# Mutating an antibody Fv against a DUF2190 family protein

The surface this antibody covers is mostly loop and strand, rich in glycine, serine and threonine, with a short stretch of helix at its margin. It belongs to a DUF2190 family protein from Alphaproteobacteria. All structures and outcomes here reflect how a prediction model sees the interface, and none is a laboratory measurement.

Target sequence: MAATHFSGPVQAGTKKDADQTGAANIGSVLLTQTLTLTQNGTTAVTAAFVLPANSQIVGFNVDTVTAWNSGTSDTLTIGTAAAGSQYVGGVSVATAARAAISYTAAELLAMSNIGVNTTVDVTVTPVGTAATAGTTIVTIEYIQAAQ

Starting Fv: VH: DVQLQESGPSLVKPSQTLSLTCSVTGDSISNDFWSWIRKFPGNRLEYMGYVQSEEKIYYNPSLKSRISITRDTSKNQYYLDLNSVTTEDTATYYCANRLLNYWGQGTLVTVSA VL: DIVLTQSPATLSVTPGNSVSLSCRASQSVTYLLHWYQQKSHESPRLLIKYIHQRESGIPSRFSGSGSGTDFTLSINSVETEDFGMYFCQQAKEEPVTFGGGTKLEIK

This is the structural model for those sequences.
Amino acid sequence: MAATHFSGPVQAGTKKDADQTGAANIGSVLLTQTLTLTQNGTTAVTAAFVLPANSQIVGFNVDTVTAWNSGTSDTLTIGTAAAGSQYVGGVSVATAARAAISYTAAELLAMSNIGVNTTVDVTVTPVGTAATAGTTIVTIEYIQAAQ
Amino acid sequence: DVQLQESGPSLVKPSQTLSLTCSVTGDSISNDFWSWIRKFPGNRLEYMGYVQSEEKIYYNPSLKSRISITRDTSKNQYYLDLNSVTTEDTATYYCANRLLNYWGQGTLVTVSA
Amino acid sequence: DIVLTQSPATLSVTPGNSVSLSCRASQSVTYLLHWYQQKSHESPRLLIKYIHQRESGIPSRFSGSGSGTDFTLSINSVETEDFGMYFCQQAKEEPVTFGGGTKLEIK
Repeated sequence: MAATHFSGPVQAGTKKDADQTGAANIGSVLLTQTLTLTQNGTTAVTAAFVLPANSQIVGFNVDTVTAWNSGTSDTLTIGTAAAGSQYVGGVSVATAARAAISYTAAELLAMSNIGVNTTVDVTVTPVGTAATAGTTIVTIEYIQAAQ
Repeated sequence: DVQLQESGPSLVKPSQTLSLTCSVTGDSISNDFWSWIRKFPGNRLEYMGYVQSEEKIYYNPSLKSRISITRDTSKNQYYLDLNSVTTEDTATYYCANRLLNYWGQGTLVTVSA
Repeated sequence: DIVLTQSPATLSVTPGNSVSLSCRASQSVTYLLHWYQQKSHESPRLLIKYIHQRESGIPSRFSGSGSGTDFTLSINSVETEDFGMYFCQQAKEEPVTFGGGTKLEIK
């Protein structure tokens, strides 16, 4: 199956320059990206979404297909660097399920505009005996402003 | 949902082996790691160790060669054996799952002559 | 082992008032800090996981905050059912360790 690739920002709707200082109706595109993280024994696993600067994050889905089986814990965070938690501050991937995610006010503020940071880092941190299983799929939903 | 129940003797003499059983219902013990925790008089909690369905086992170094945690998947039970007990092993013993969000009711074990 | 030091050891409060319970770790536990409640004759109950996140069924008057080594459990408008022991727990390193507890009691 062929794929369509976008090499830059996608615009939707009409961009009106006539009210560049007023309350403009600016079209935006809602986009998604998906990452898969697979256990690496005792080693933390990090993968990143790459987003345009000033993207707005709408949310994440964290779907564990195969439960991670480190002895003490297997915990997923999402932030501005590996093992960071600015967007999602810890969810268990020890159960094969969609994780329930609720965001703090600080996380929502960080998600509202990523600023100059163009990566969104997803990390699973194991604690305990080496994992021999674990697969989690993370989907980001985000908006990039028309510019 | 998942329920855990400890069973075993409430009184053990010094130098004997303390043996407890945890019975699990609502899930197969093959699907998770299962822990033992104890609470001493004075409210100090100590994590003792865990066992997994694939024989992944952890023992707190403070208990080292005295502790054994085993399981029996056909009975959906797992077990604690603590050898050579002293009065300092008097505590309430809990079984729990890996994430420590499901706990048994606890069983008080007194070690005295 | 990571030592968790809870303070105060005992906290007396009149129902309706708010309280804060402290937990300090001997080294960073990152986000792997959880809070438990234990009432008389009951097993521990998970309240807050990953510093901030209330477990399902936990009232909104409970909240957690902190980072790294210093953590706080806050109870807004304490109710009579809230009296008992409160423990913090770290899962950053094996062995998993617990704080010494704070007893919340009626003033």

Numbering is sequential along each chain, with antibody residues marked VH or VL. Each candidate is made from, and compared with, the incumbent: the best design so far.

## VL E94Y

VL Glu94, in CDR-L3, hydrogen-bonds to target Thr72 and rests against Gly128. Tyrosine here brings a large predicted loss, so the starting design stays. The candidate cannot be placed reliably on the target. Possibly a bulky ring does not fit where the flexible carboxylate meets a hydroxyl.

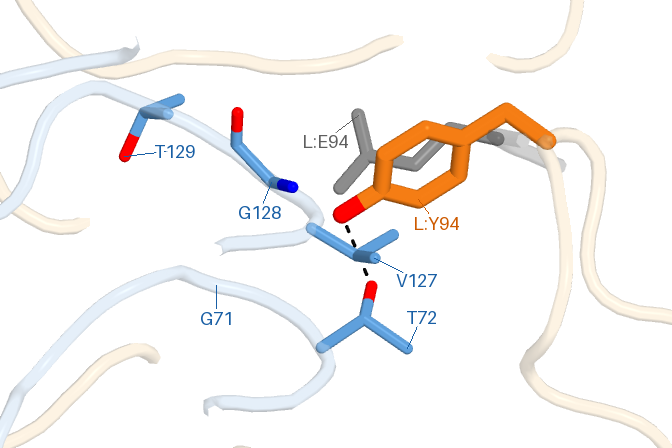
VL E94Y, with the old side chain gray, the new one orange, and target residues including Thr72 and Gly128 blue. These views use one predicted model apiece and draw its polar contacts as dashes; some don't hold up in repeat predictions, and the text doesn't count them.

## VH S53D + K56R + L99E

In CDR-H2, VH Ser53 has no stable contact, while VH Lys56 hydrogen-bonds to the backbone of target Asn69 and Ala130. In CDR-H3, VH Leu99 only grazes target Ser92. This candidate outperforms the start in silico and becomes the incumbent.

VH Arg56 keeps both backbone bonds, packs against target Asn69 and adds a bond to Thr129. VH Glu99 hydrogen-bonds to target Ser92, and VH Asp53 finds no partner. The added polar contacts plausibly help, though no mutation is tested alone.

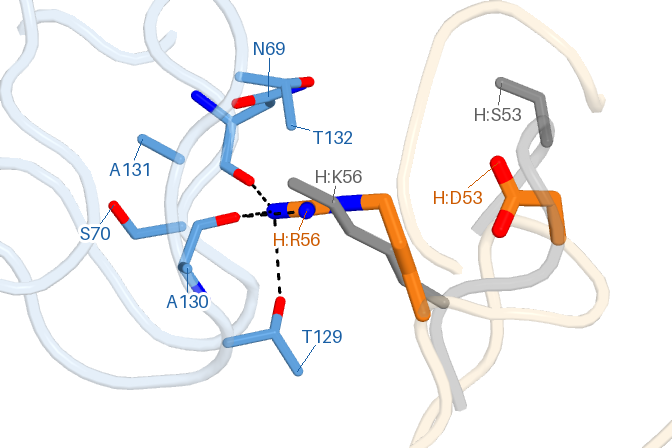
VH K56R and S53D, with target Asn69, Thr129 and Ala130.

## VH Y50F

VH Tyr50, in CDR-H2, lies against target Gly71 and Thr129 and hydrogen-bonds to the latter's backbone. Removing its hydroxyl leaves the prediction about level, and tyrosine stays. VH Phe50 retains only the Gly71 contact, while VH Arg98 gains a bond to that glycine's backbone, which may compensate.

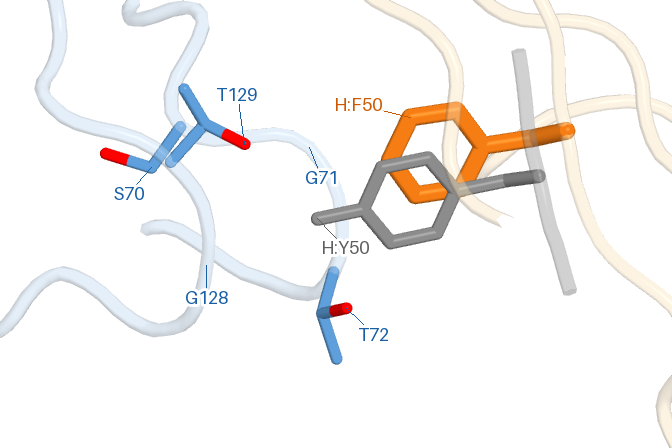
VH Y50F beside target Gly71 and Thr129.

## VH R56Y + VL L32R

VH Arg56 bonds to target Asn69, Thr129 and Ala130, and VL Leu32, in CDR-L1, sits against target Thr75. The pair underperforms badly in silico, with no dependable binding geometry. Losing arginine's hydrogen bond donors could be responsible, as could forcing a charge into leucine's place.

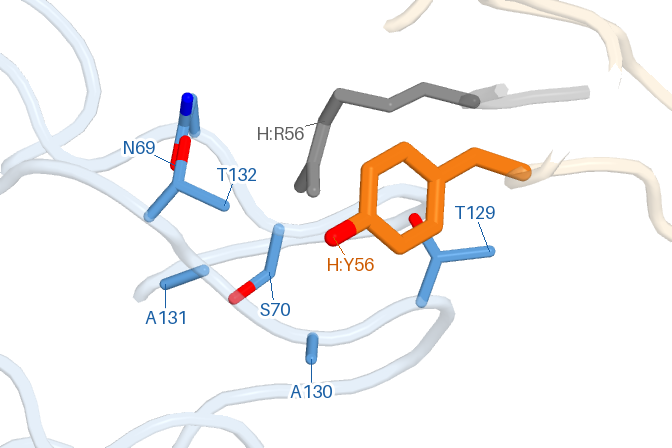
VH R56Y near target Asn69, Thr129 and Ala130.

## VH Y50N + VH R56L + VL H52Y

VH Tyr50 and VH Arg56 each bridge the target loops carrying Gly71 and Thr129. VL His52, in CDR-L2, touches target Thr104. The result is a predicted loss.

VH Asn50 bonds to the backbone of target Gly71, and VL Tyr52 keeps target Thr104 while bonding to Glu107 on the helix. VH Leu56, however, only skims the loops. The new bonds apparently cannot replace the lost bridges.

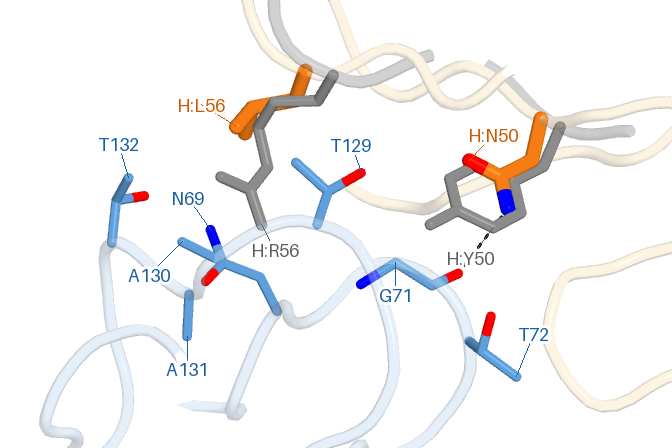
VH R56L and Y50N, with target Asn69, Gly71 and Thr129.

## VH R56K + VH E99S + VL E94M

VH Arg56 spans the two loops, while VH Glu99 and VL Glu94 hydrogen-bond to target Ser92 and Thr72 respectively. A large predicted loss follows.

VH Lys56 bonds to target Ala130 but not Asn69, VH Ser99 loses contact, and VL Met94 packs against target Thr72 and Val127 without a hydrogen bond. Since lysine serves in the starting design, the missing glutamates probably contribute.

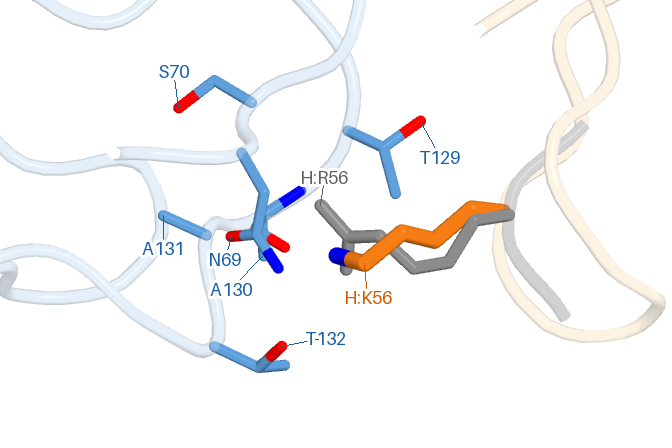
VH R56K near target Asn69, Ala130 and Thr132.

## VL L32A + Y50A

VL Leu32 and CDR-L2's VL Tyr50 both contact target Thr75, and the tyrosine also covers Gly90 and Val91. The double alanine underperforms the incumbent in silico.

VL Ala32 no longer reaches the target, VL Ala50 meets only Gly90, and VL Gln53 shifts its backbone bond from target Gly90 to Ser102. Methyl groups seem too small to cover this patch.

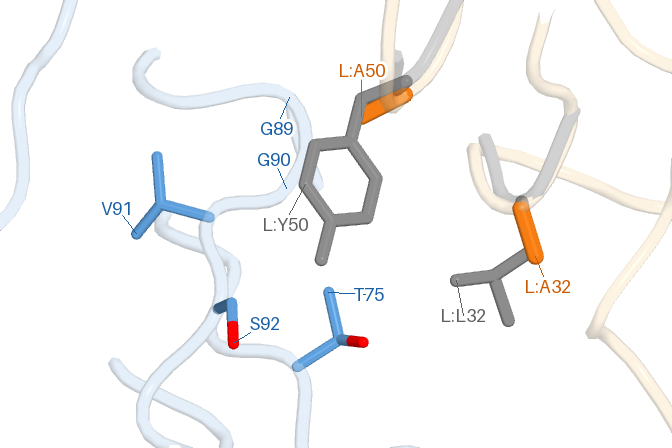
VL Y50A and L32A, with target Thr75, Gly90 and Val91.

## VL Y50Q + H52Y

VL Tyr50 covers target Thr75, Gly90 and Val91, and nearby VL His52 meets target Thr104. Here the predicted loss is large. Both replacements make only glancing contact, and VH Glu99 loses its bond to target Ser92. The ring at VL position 50 may help seat both chains, though the second mutation clouds that inference.

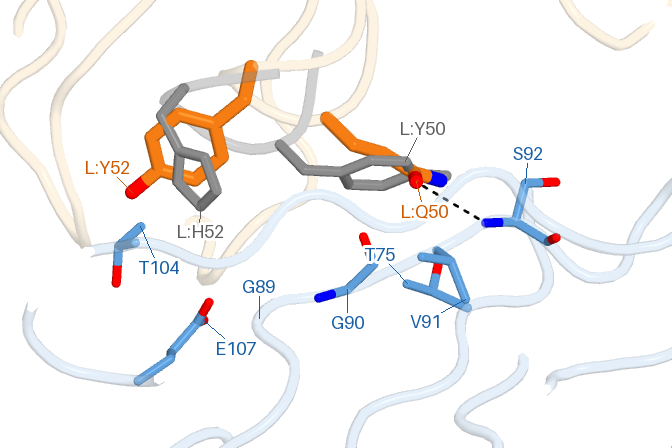
VL Y50Q and H52Y, with target Thr75, Gly90 and Thr104.

## VH F33I

VH Phe33, in CDR-H1, rests on target Asn69 and Gly71. Isoleucine gives a predicted gain and is carried forward.

VH Ile33 packs against target Gly71 alone. Elsewhere, VH Arg98 gains a backbone bond to target Ser70 and VL Tyr50 reaches target Ser92, while VH Arg56 and VL Glu94 lose some packing. A smaller side chain may let its neighbours settle better against the loop.

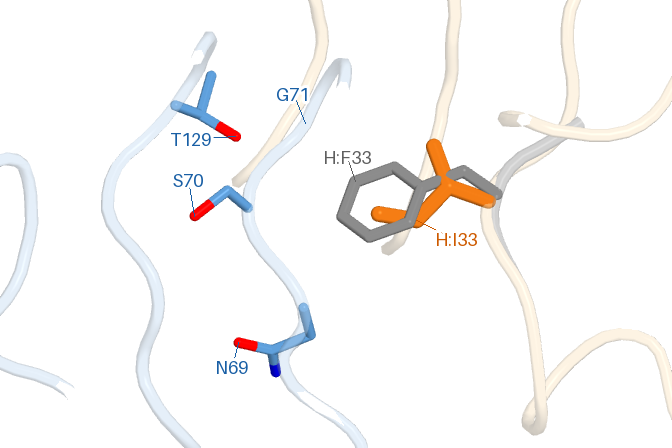
VH F33I beside target Asn69, Ser70 and Gly71.

## VL Y50S + K92I

VL Tyr50 now covers target Thr75, Gly90, Val91 and Ser92, whereas VL Lys92, in CDR-L3, just brushes target Val127. In silico, the candidate underperforms.

VL Ser50 touches only target Gly90, bonding to its backbone, and VL Gln53 trades that partner for target Ser102. VL Ile92 remains peripheral. Lost aromatic coverage is again the likely cost.

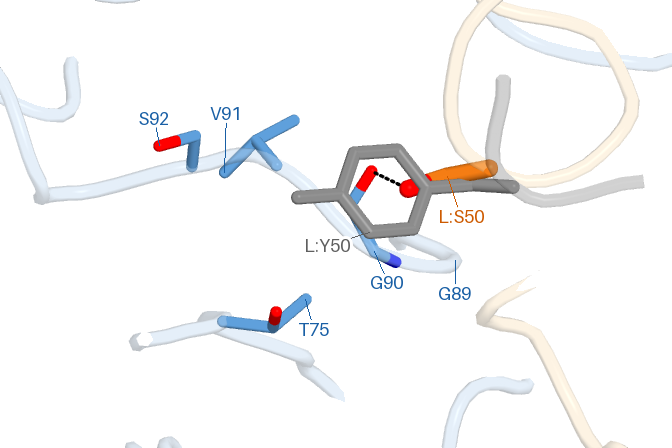
VL Y50S near target Thr75, Gly90 and Ser92.

## VH E99R + VL A91Y

VH Glu99 bonds to target Ser92 and touches Ala94. VL Ala91, in CDR-L3, lies just within reach of target Thr72, Ser73 and Val127. The mutations produce a large predicted loss and no trustworthy placement. Both add bulk and one reverses a charge, so crowding or electrostatics could be involved.

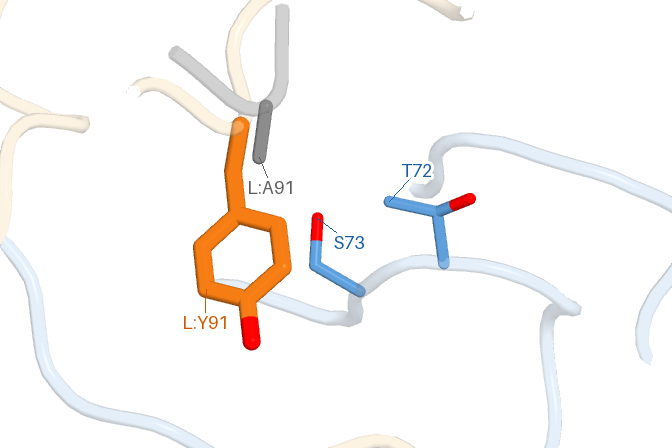
VL A91Y beside target Thr72 and Ser73.

## VH I33Y + Q52S + R56N

VH Ile33 contacts target Gly71, and VH Gln52, in CDR-H2, grazes target Asn69. VH Arg56 bonds to the backbone of target Asn69 and Ala130 and leans on Thr132. This combination underperforms by a wide margin in silico.

VH Tyr33 packs along the loop and bonds to target Asn69 and Thr129, but VH Ser52 and VH Asn56 largely fall short of the target. Lost reach at position 56, and perhaps renewed bulk at 33, seems to outweigh those bonds.

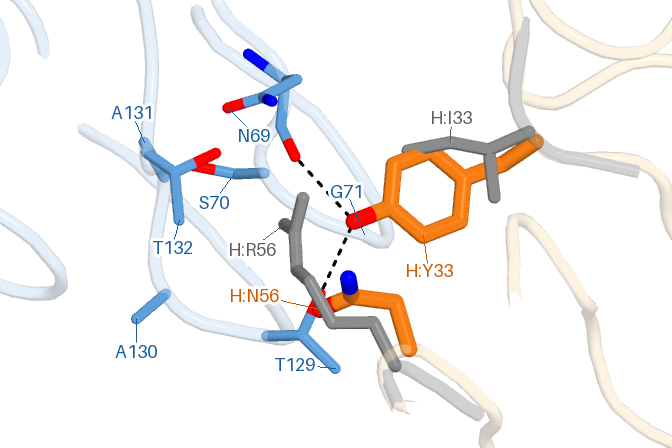
VH I33Y and R56N, with target Asn69, Gly71 and Thr129.

## VH R98F + VH E99Y + VL V96S

VH Arg98, in CDR-H3, forms a salt bridge with target Asp74, bonds to the backbone of Trp68 and Ser70, and lies along Gly71 and Thr72. VH Glu99 bonds to target Ser92, and VL Val96, in CDR-L3, brushes target Thr72.

The predicted loss is large, and the candidate's position on the target is uncertain. Phenylalanine offers neither arginine's charge nor its donors, a plausible cause that this triple mutation cannot isolate.

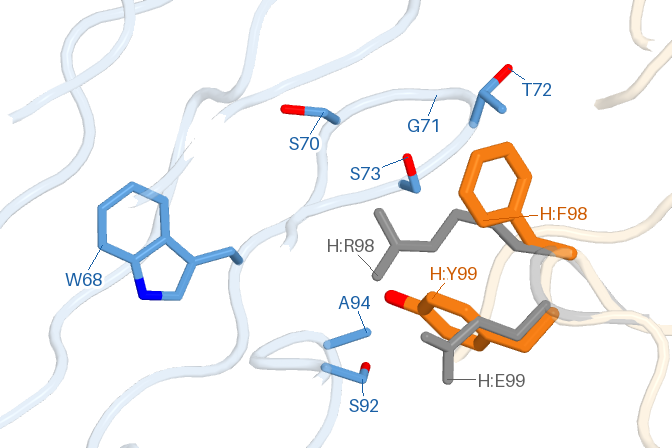
VH R98F and E99Y laid onto the incumbent's pose, with target Trp68, Ser70 and Ser92.

## VL K92Y

VL Lys92 makes only marginal contact with target Val127. Tyrosine performs about equally in silico and is not adopted. It engages Val127 just as faintly, suggesting that this position contributes little.

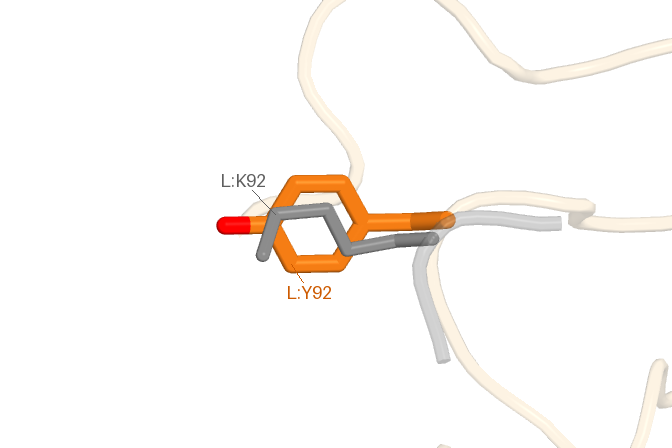
VL K92Y, with no target residue close enough to draw.

## VH R56I + VL Q53L + VL V96T

VH Arg56 bonds to the target backbone at Asn69 and Ala130, as CDR-L2's VL Gln53 does at Gly89 and Gly90. VL Val96 skims target Thr72. Together the mutations bring a large predicted loss.

VH Ile56 rests on target Thr129, VL Leu53 rests on target Ser102, and VL Thr96 has no lasting contact. Although VH Tyr50 gains a bond to Thr129, hydrocarbon side chains appear to be poor substitutes for backbone hydrogen bond partners.

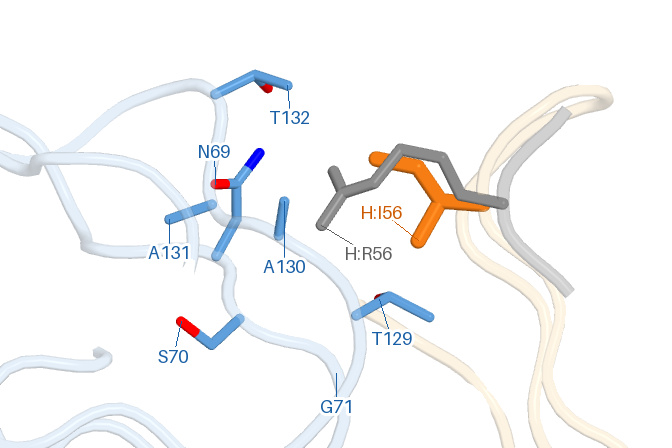
VH R56I near target Asn69, Thr129 and Ala130.

## VH S30T

VH Ser30, in CDR-H1, has no consistent target contact. The prediction is essentially unchanged with threonine, so serine stays. VL Glu94 loses its packing against target Gly128, but VH Thr30 remains off the interface, which probably explains the tie.

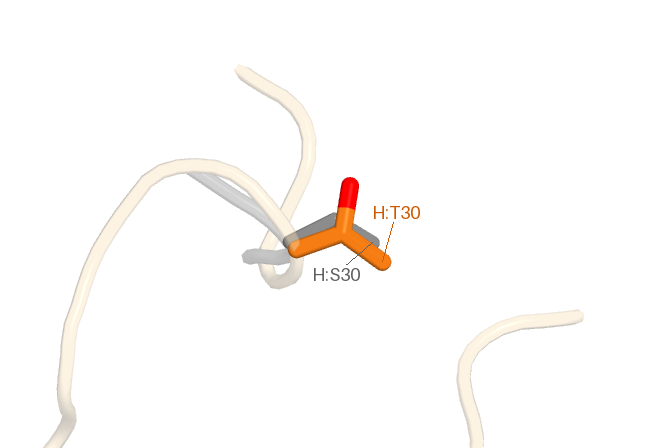
VH S30T, with no target residue within drawing range.

## VH Q52N + VL Y31I

VH Gln52 scarcely reaches target Asn69, and VL Tyr31, in CDR-L1, currently rests on target Ser85. The candidate outperforms the incumbent in silico and replaces it.

VH Asn52 bonds to the backbone of target Asn69, and VL Ile31 packs against target Thr77. VH Tyr50, VH Arg56 and VL Tyr50 gain bonds to target Thr129, Thr132 and Ser92 respectively, while VL Gln53 loses its bond to target Gly89. Shorter side chains may allow a closer fit, but their contributions cannot be separated.

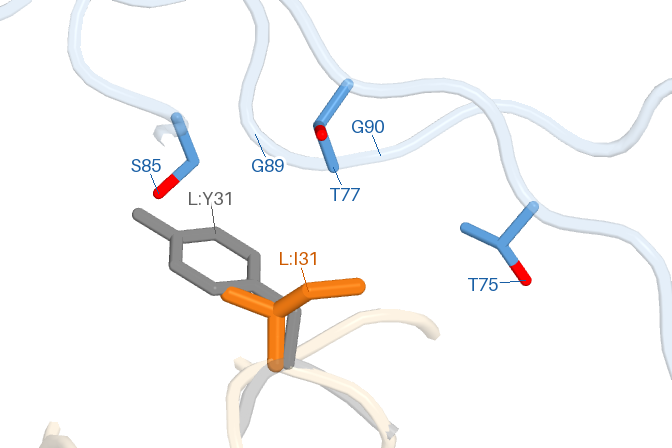
VL Y31I near target Thr77 and Ser85.

## What the target wants from a binder

The best design carries VH F33I + Q52N + S53D + K56R + L99E and VL Y31I. It shows a large predicted gain over the start, with a confidently modelled interface.

Final Fv: VH: DVQLQESGPSLVKPSQTLSLTCSVTGDSISNDIWSWIRKFPGNRLEYMGYVNDEERIYYNPSLKSRISITRDTSKNQYYLDLNSVTTEDTATYYCANRELNYWGQGTLVTVSA VL: DIVLTQSPATLSVTPGNSVSLSCRASQSVTILLHWYQQKSHESPRLLIKYIHQRESGIPSRFSGSGSGTDFTLSINSVETEDFGMYFCQQAKEEPVTFGGGTKLEIK

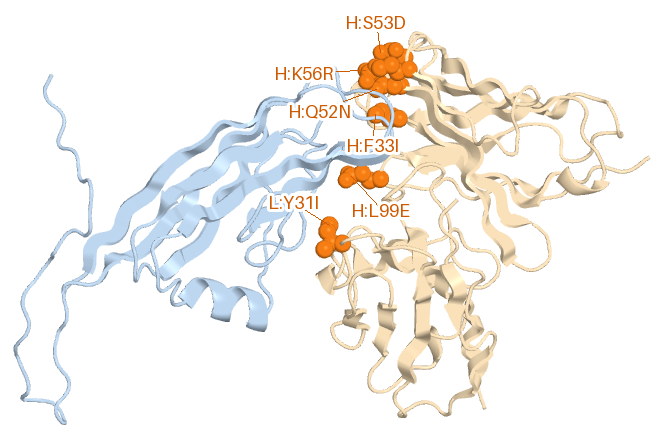
The final complex, with the target pale blue, the binder pale orange and the mutated side chains as orange spheres.

The predictions favor polar side chains that reach the target's loop backbone. VH Arg98 engages target Trp68 and Ser70 while pairing with Asp74, and VH Arg56 bridges target Asn69 and Ala130. The amides of VH Asn52 and VL Gln53 add backbone bonds, and glutamates at VH 99 and VL 94 suit the hydroxyls of target Ser92 and Thr72.

For packing, they favor an aromatic ring at position 50 of each chain, with aliphatic residues at VH 33, VL 31 and VL 32. Single mutations support isoleucine over phenylalanine at VH 33 and glutamate over tyrosine at VL 94, while most other preferences rest on combined changes.

They disfavor shrinking VL Tyr50, replacing the arginines with short or hydrophobic residues, and introducing rings at VL 94 or, less certainly, VL 91. The mutations tried at VH 30 and VL 92 make little predicted difference.